# A nanobody against a Methanofollis response regulator receiver protein, mutant by mutant

The surface that the binder covers on this target is a greasy patch with charged edges: valines, a leucine, a proline and aromatic rings in the middle, arginines and an aspartate around them. The target is a response regulator receiver protein from Methanofollis, possibly one domain of a longer chain. Everything here, structures and binding effects alike, is computed; nothing has been measured in the laboratory.

Target sequence: MGHNVLVVDDDRVTLEMMDLILHRIGYEPLIPQSIPEALEIARKRRPDLILLDVQMAPVDGWGFLDALLEGRAGADIPVMLFTARHLLPEEYARYGRRVVGVLEKPISPLELKEALDGYFSEGSG

Starting nanobody sequence: QVQLQESGGGLVQPGGSLRLSCAASGRTFRIAAMSWFRQAPGKEREFVAVAFKVLSITFYADSVQGRFTVSRDDAKNTVYLQMNSLKPEDTAVYYCAIINLNDEGRVESYWGQGTQVTVSS

Predicted structure:
Amino acid sequence: MGHNVLVVDDDRVTLEMMDLILHRIGYEPLIPQSIPEALEIARKRRPDLILLDVQMAPVDGWGFLDALLEGRAGADIPVMLFTARHLLPEEYARYGRRVVGVLEKPISPLELKEALDGYFSEGSG
Amino acid sequence: QVQLQESGGGLVQPGGSLRLSCAASGRTFRIAAMSWFRQAPGKEREFVAVAFKVLSITFYADSVQGRFTVSRDDAKNTVYLQMNSLKPEDTAVYYCAIINLNDEGRVESYWGQGTQVTVSS
């Protein structure tokens, strides 16, 4: 069993796909049913990584990140963005202090495995 | 406990080039992101460029795209900013910043002290 990876996305098809892919490539996905549940999981489970989609409604990914940082619940959990849209420089300037990487949708299982294996190797025991 | 030391700033004519360096030392574990920001007098600090370790992704501010190149040498924990075709508008104090992952997997961020770049005739 691999590292715990919390997936924060409002698209159910994406969540179901990421659940299967992450298990297949050797990770343990945490798939919340709502944004409030995602925040609760982050606080209580302290996952090893959050994959965060910026494009969500009604609360976008930046709103989730603000909530995560507010009150310090999960403030030091690494966040990797997983999103279909290009980040604006001012978004990175404002929010990037917790961003450890960016993955663009769509992503193949091989590319996701390469990114996560690279992220977790070398720096973990 | 991580120190950042920028170098390479100076006075240069419009159209000229400079290469900034920023070396991280001290208790580093793994540097997930290395970035450059700048601040002109009377203005807020603004983003310039970032180099992520994962997938070797880079991003640039629109104002420097095509003129500046960020790169990193992870063996030396050093980030570089090659600045070409410099304009007076690039005059600023340039700061490096890093996001480090400590041995507990927690995020730590650090800023350098800055290096002055002045572009004028």

Residues are counted sequentially along each chain, not by an antibody numbering scheme. In the starting model, CDR2 of the binder supplies much of the greasy contact: F52 lies over target Y92 and V99–V102, V50 meets Y92, and V54 and L55 reach A115. Framework residue F47 covers P89, Y92 and A93. From CDR3, I99 rests on R97, L101 on P78 and Y119, and R106 and V107 meet D76. R30 in CDR1 reaches Y119. This design is the first incumbent, and each mutant is compared with the incumbent of the moment.

## 1. I57→E

I57, in the binder's CDR2, only grazes target V102. The replacement is predicted to be very harmful, and the incumbent stays. The model finds no placement for E57 that it trusts. A likely reason is charge: an acidic side chain is poorly matched to a greasy valine.

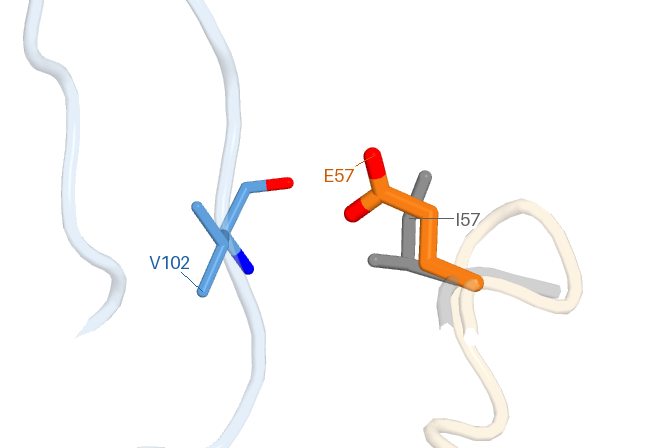
Binder I57→E beside target V102, with the mutant laid onto the earlier design's pose; old side chain gray, new one orange, target residues blue. The close-ups each come from a single predicted structure, whose polar contacts are dashed; the text follows the consensus of the predictions, so the two can differ.

## 2. L55→G

L55, also in CDR2, sits against target A115. With glycine here, computed binding goes down sharply, so the incumbent is kept. No reliable pose emerges. Glycine has no side chain, which probably leaves the patch around A115 without its greasy partner.

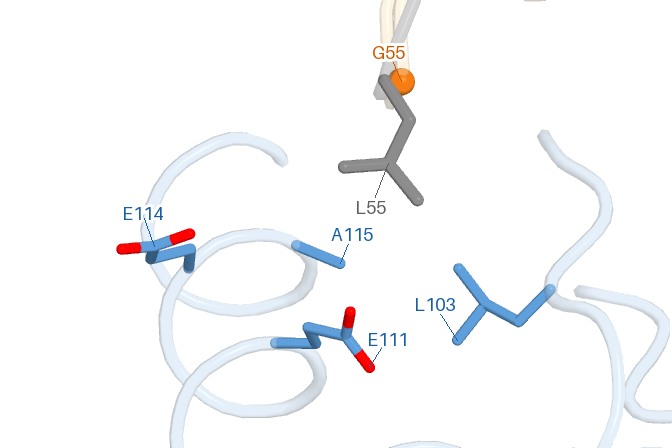
Binder L55→G near target L103, E111, E114 and A115.

## 3. F29→S with A32→F

Both replacements are in CDR1. F29 lightly touches target E122, G123 and S124, while A32 rests on V100. The double mutant scores far below the incumbent, which remains in place. Neither new residue is placed with confidence. One change removes a greasy ring and the other adds one where a small residue was; either could be to blame, and the pair can't be separated.

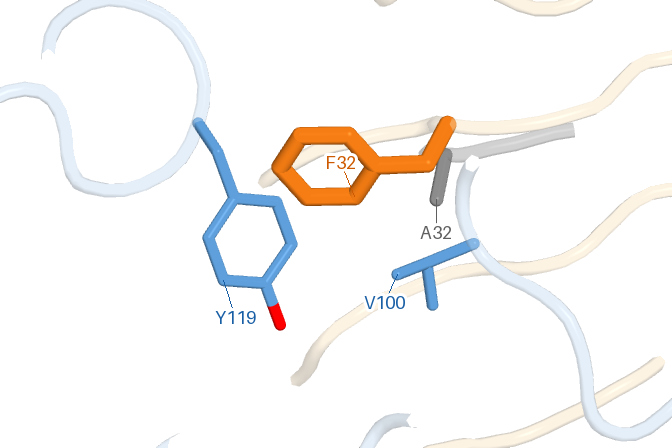
Binder A32→F near target V100 and Y119.

## 4. L55→Y with L101→F

L55 contacts target A115 from CDR2, and L101 contacts P78 and Y119 from CDR3. Both become aromatic. The modelled interaction gets much weaker, and the incumbent holds. Again the pose is not dependable. Both new side chains are bulkier than leucine, so crowding is a fair guess, but the share of each is unknown.

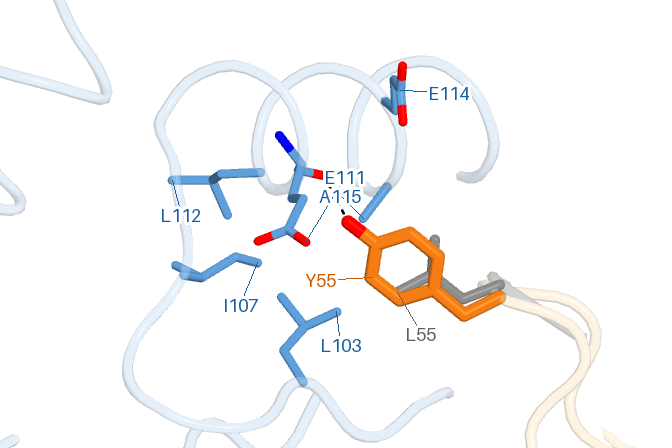
Binder L55→Y near target L103, I107, E111, L112, E114 and A115.

## 5. V50→Y

V50, in CDR2, packs against the ring of target Y92. Tyrosine in its place is predicted to be very harmful; the incumbent is unchanged. Y50 leaves Y92 for G96 and R97, where its side chain hydrogen-bonds to the backbone of R97, and binder R30 loses its packing on Y119. The larger side chain probably doesn't fit where valine did, and one new hydrogen bond doesn't make up for that.

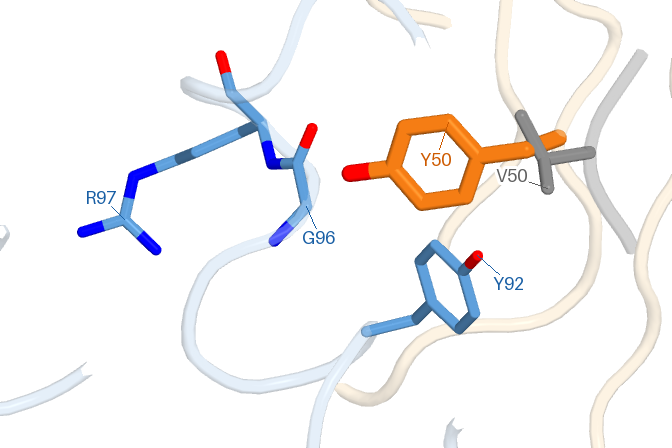
Binder V50→Y near target Y92, G96 and R97.

## 6. F59→M

F59, at the far end of CDR2, brushes target H86. The methionine mutant scores below the incumbent and is not carried forward. M59 does pack on L87, but R30 loses its hydrogen bond to the backbone of G118. The local contact looks no poorer, so the contacts explain little; the loss of an aromatic ring may matter.

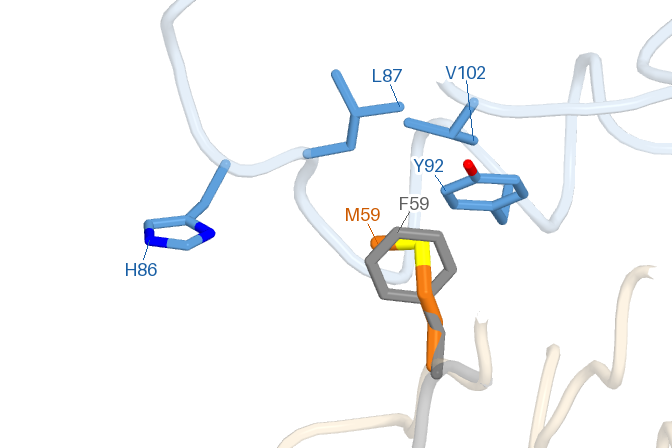
Binder F59→M near target H86, L87, Y92 and V102.

## 7. R106→H

R106, in CDR3, lies against target D76. Computed binding goes down with histidine, and the incumbent stays. H106 still packs on D76 and adds a hydrogen bond to it, yet R30 loses its contacts with G118 and Y119. Arginine carries a full positive charge and histidine is mostly neutral at neutral pH, so a weaker attraction to the aspartate is a plausible cause.

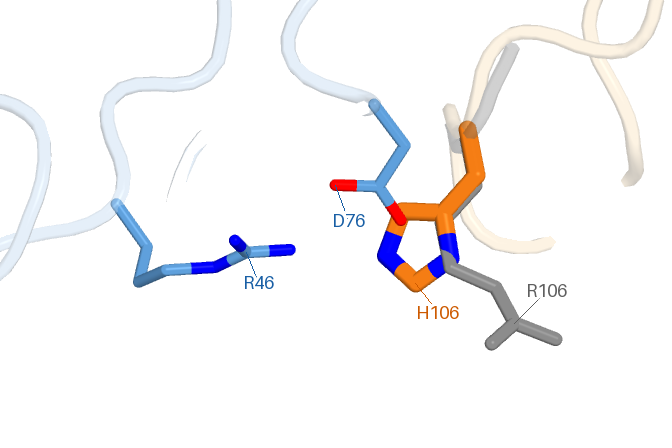
Binder R106→H near target R46 and D76.

## 8. G105→Y

G105, in CDR3, has only slight contact with target P78. Tyrosine here is predicted to be harmless: the mutant scores level with the incumbent, which is retained. Y105 packs on H3 and F120 and hydrogen-bonds to the backbone of F120, while F47 lets go of P89. Gains and losses seem to cancel.

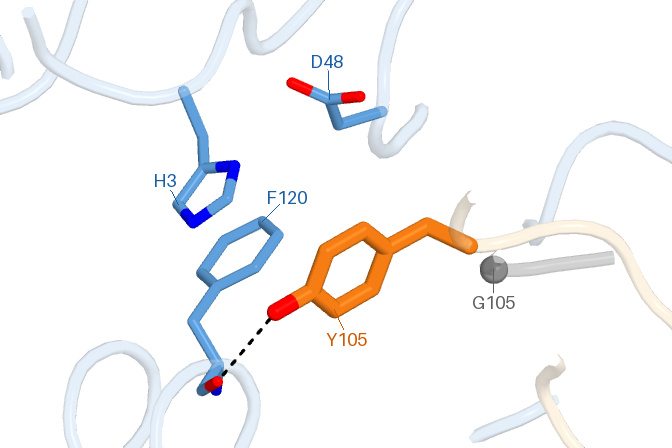
Binder G105→Y near target H3, D48 and F120.

## 9. I99→T

I99, in CDR3, packs on target R97. The threonine mutant scores above the incumbent and replaces it. T99 keeps the packing and adds a side-chain hydrogen bond to the backbone of R97. Binder F37 and A97 now also touch R97, and K53 touches E122, though R30 loses its bond to G118. The small polar side chain probably suits the exposed backbone of R97.

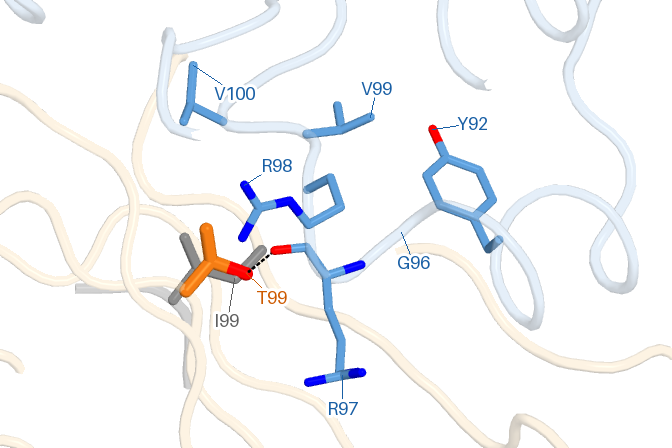
Binder I99→T near target Y92, G96, R97, R98, V99 and V100.

## 10. F52→W

F52, in CDR2, covers target Y92, V99, V100, G101 and V102. Tryptophan is predicted to be harmful, and the incumbent with T99 stays. W52 keeps every one of these contacts and even gains a hydrogen bond to the backbone of V99, so the contact list doesn't explain the drop. The extra bulk may strain the fit.

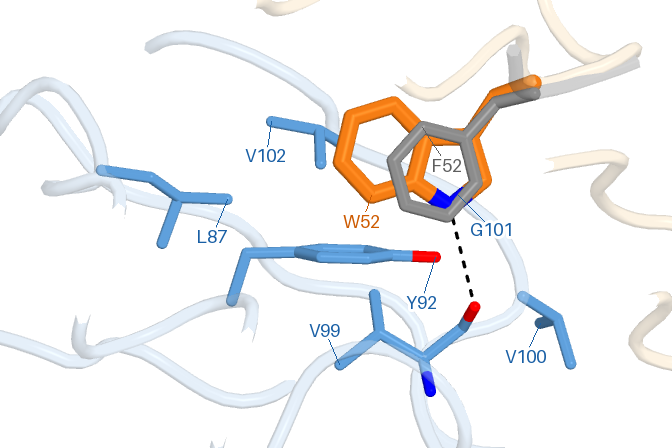
Binder F52→W near target L87, Y92, V99, V100, G101 and V102.

## 11. A32→V with A33→Y

These CDR1 neighbors are both small: A32 packs on target V100 and A33 skims V99. The modelled interaction becomes far weaker with the two replacements, and the incumbent is kept. The model can't place either new side chain convincingly. Added size in a tight spot is the likely trouble, without showing which residue causes it.

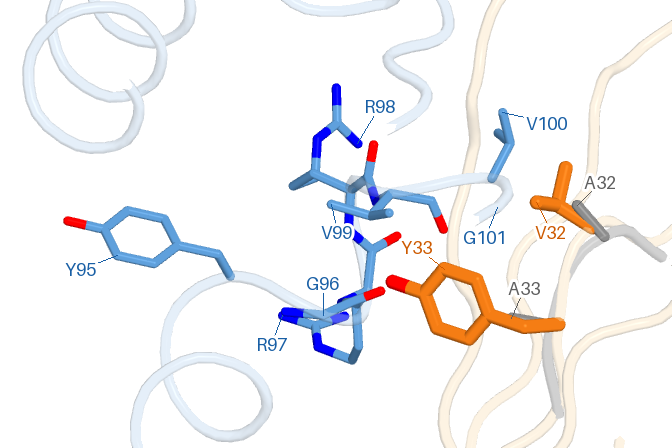
Binder A33→Y and A32→V near target Y95, G96, R97, R98, V99, V100 and G101, with the mutant laid onto the earlier design's pose.

## 12. A32→P

Here A32, the residue against target V100, changes alone. Computed binding goes up, and the proline mutant becomes the incumbent. P32 still packs on V100; elsewhere, F29 now meets G123 and F59 meets L87. Proline is a little larger than alanine and still nonpolar, which may suit the valine, but the direct contact hardly accounts for the gain.

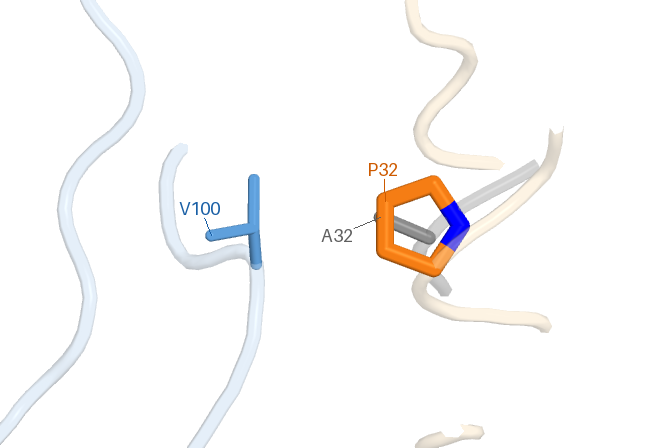
Binder A32→P near target V100.

## 13. V50→S with V107→T

V50 packs on target Y92. V107, in CDR3, packs on P78 and pairs backbone to backbone with D76. This double mutant scores far below the incumbent, which stays. No trustworthy pose is found. Both replacements swap a greasy side chain for a polar one, which may weaken the packing, but the two effects can't be told apart.

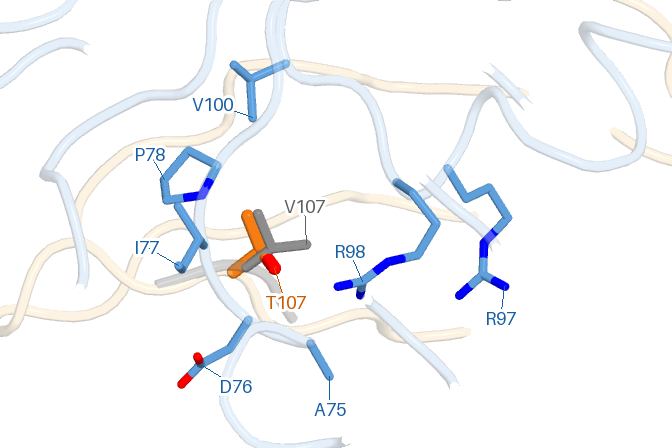
Binder V107→T near target A75, D76, I77, P78, R97, R98 and V100.

## 14. F52→Y with T99→D

F52 covers target Y92 and V99–V102, and T99 hydrogen-bonds to the backbone of R97. Together the replacements are predicted to be very harmful, so the incumbent remains. D99 forms a salt bridge with R97, and Y52 bonds to the backbone of G96 but loses Y92. V50 also leaves Y92, and F59 leaves L87. The new polar contacts apparently don't repay the lost greasy ones.

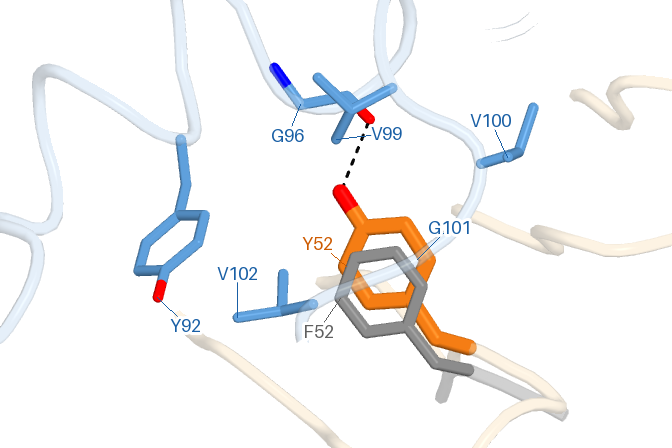
Binder F52→Y near target Y92, G96, V99, V100, G101 and V102.

## 15. R30→G

R30, in CDR1, hydrogen-bonds to the backbone of target Y119 and E122 and packs on E122 and G123. The glycine mutant scores below the incumbent and is dropped. G30 merely skirts E122; F29 loses G123 and L101 loses P78. Glycine offers neither the reach nor the positive charge that suits acidic E122.

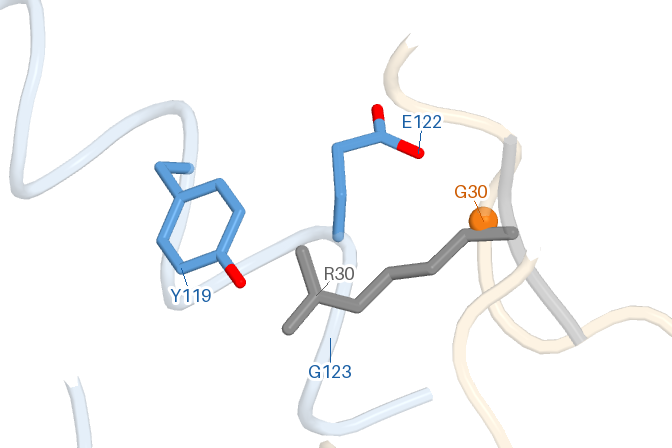
Binder R30→G near target Y119, E122 and G123.

## 16. T99→I with S109→Y

T99 hydrogen-bonds to the backbone of target R97, and S109, also in CDR3, hardly meets R97. The first replacement restores the starting residue. The modelled interaction gets stronger, and this mutant is the new incumbent. I99 packs on R97, R98 and V100, Y109 packs on R97, and V107 gains D76, while F29 and R30 lose G123 and F37 loses R97. Broader packing around R97 may be the reason, but the pair shares the credit.

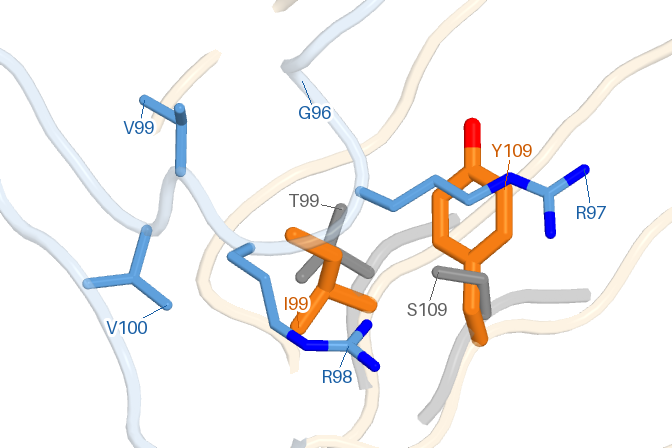
Binder T99→I and S109→Y near target G96, R97, R98, V99 and V100.

## 17. F52→L

F52 still spans target Y92 and V99–V102. With leucine, computed binding falls a long way, and the incumbent stands. L52 keeps only Y92 and G101, and V54 and L55 both lose A115. A few contacts appear elsewhere, such as L101 on P78. Leucine lacks the broad, flat ring that covers the valines.

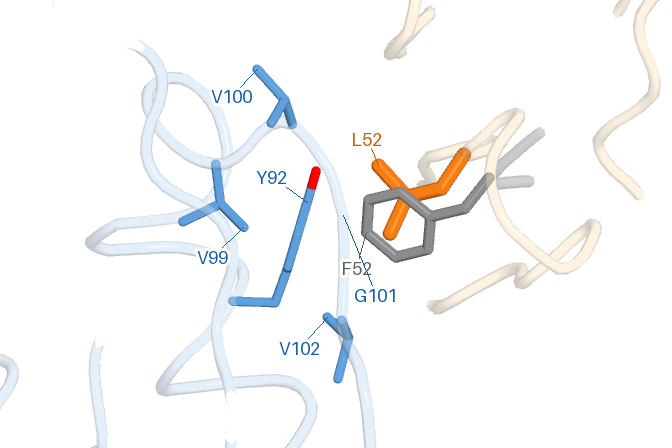
Binder F52→L near target Y92, V99, V100, G101 and V102.

## The overall best

The best design is the incumbent from mutant 16. It differs from the start by A32→P and S109→Y, is predicted to bind far better, and has a confidently modelled interface.

Final nanobody sequence: QVQLQESGGGLVQPGGSLRLSCAASGRTFRIPAMSWFRQAPGKEREFVAVAFKVLSITFYADSVQGRFTVSRDDAKNTVYLQMNSLKPEDTAVYYCAIINLNDEGRVEYYWGQGTQVTVSS

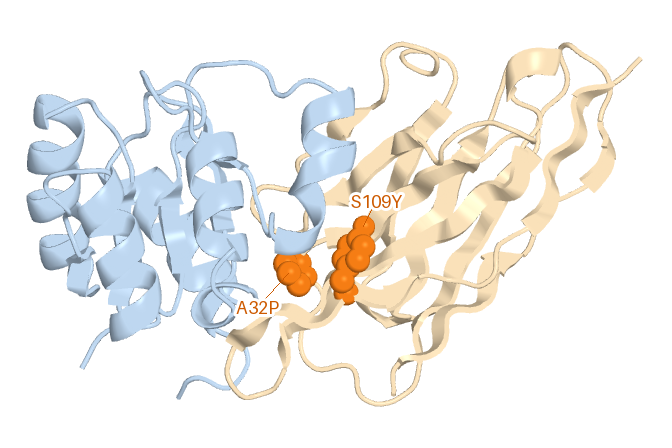
The whole final complex, target pale blue and binder pale orange, with the side chains that differ from the start as orange spheres.

## What this target wants from a binder

The predictions favor a greasy CDR2 shaped closely to the target's patch. Position 52 carries the center and wants phenylalanine: tryptophan scores lower and leucine much lower, while tyrosine fails only in company with T99→D. Position 50 suits valine, since tyrosine does badly alone and serine does badly in a pair. Position 55 wants leucine over A115; glycine fails alone, tyrosine in a pair. Phenylalanine is favored over methionine at 59.

At the edges, arginine is preferred at 30, by Y119 and E122, and at 106, by D76. Position 32, facing V100, favors proline; valine and phenylalanine were tried there only alongside other changes. Around R97, position 99 accepts threonine or isoleucine depending on its surroundings, and tyrosine at 109 looks promising, though it was tested only together with isoleucine at 99. Position 105 tolerates tyrosine without benefit.

What to avoid is a negative charge at 57, near V102, and trading greasy cover of Y92 and the valines for a new hydrogen bond or salt bridge.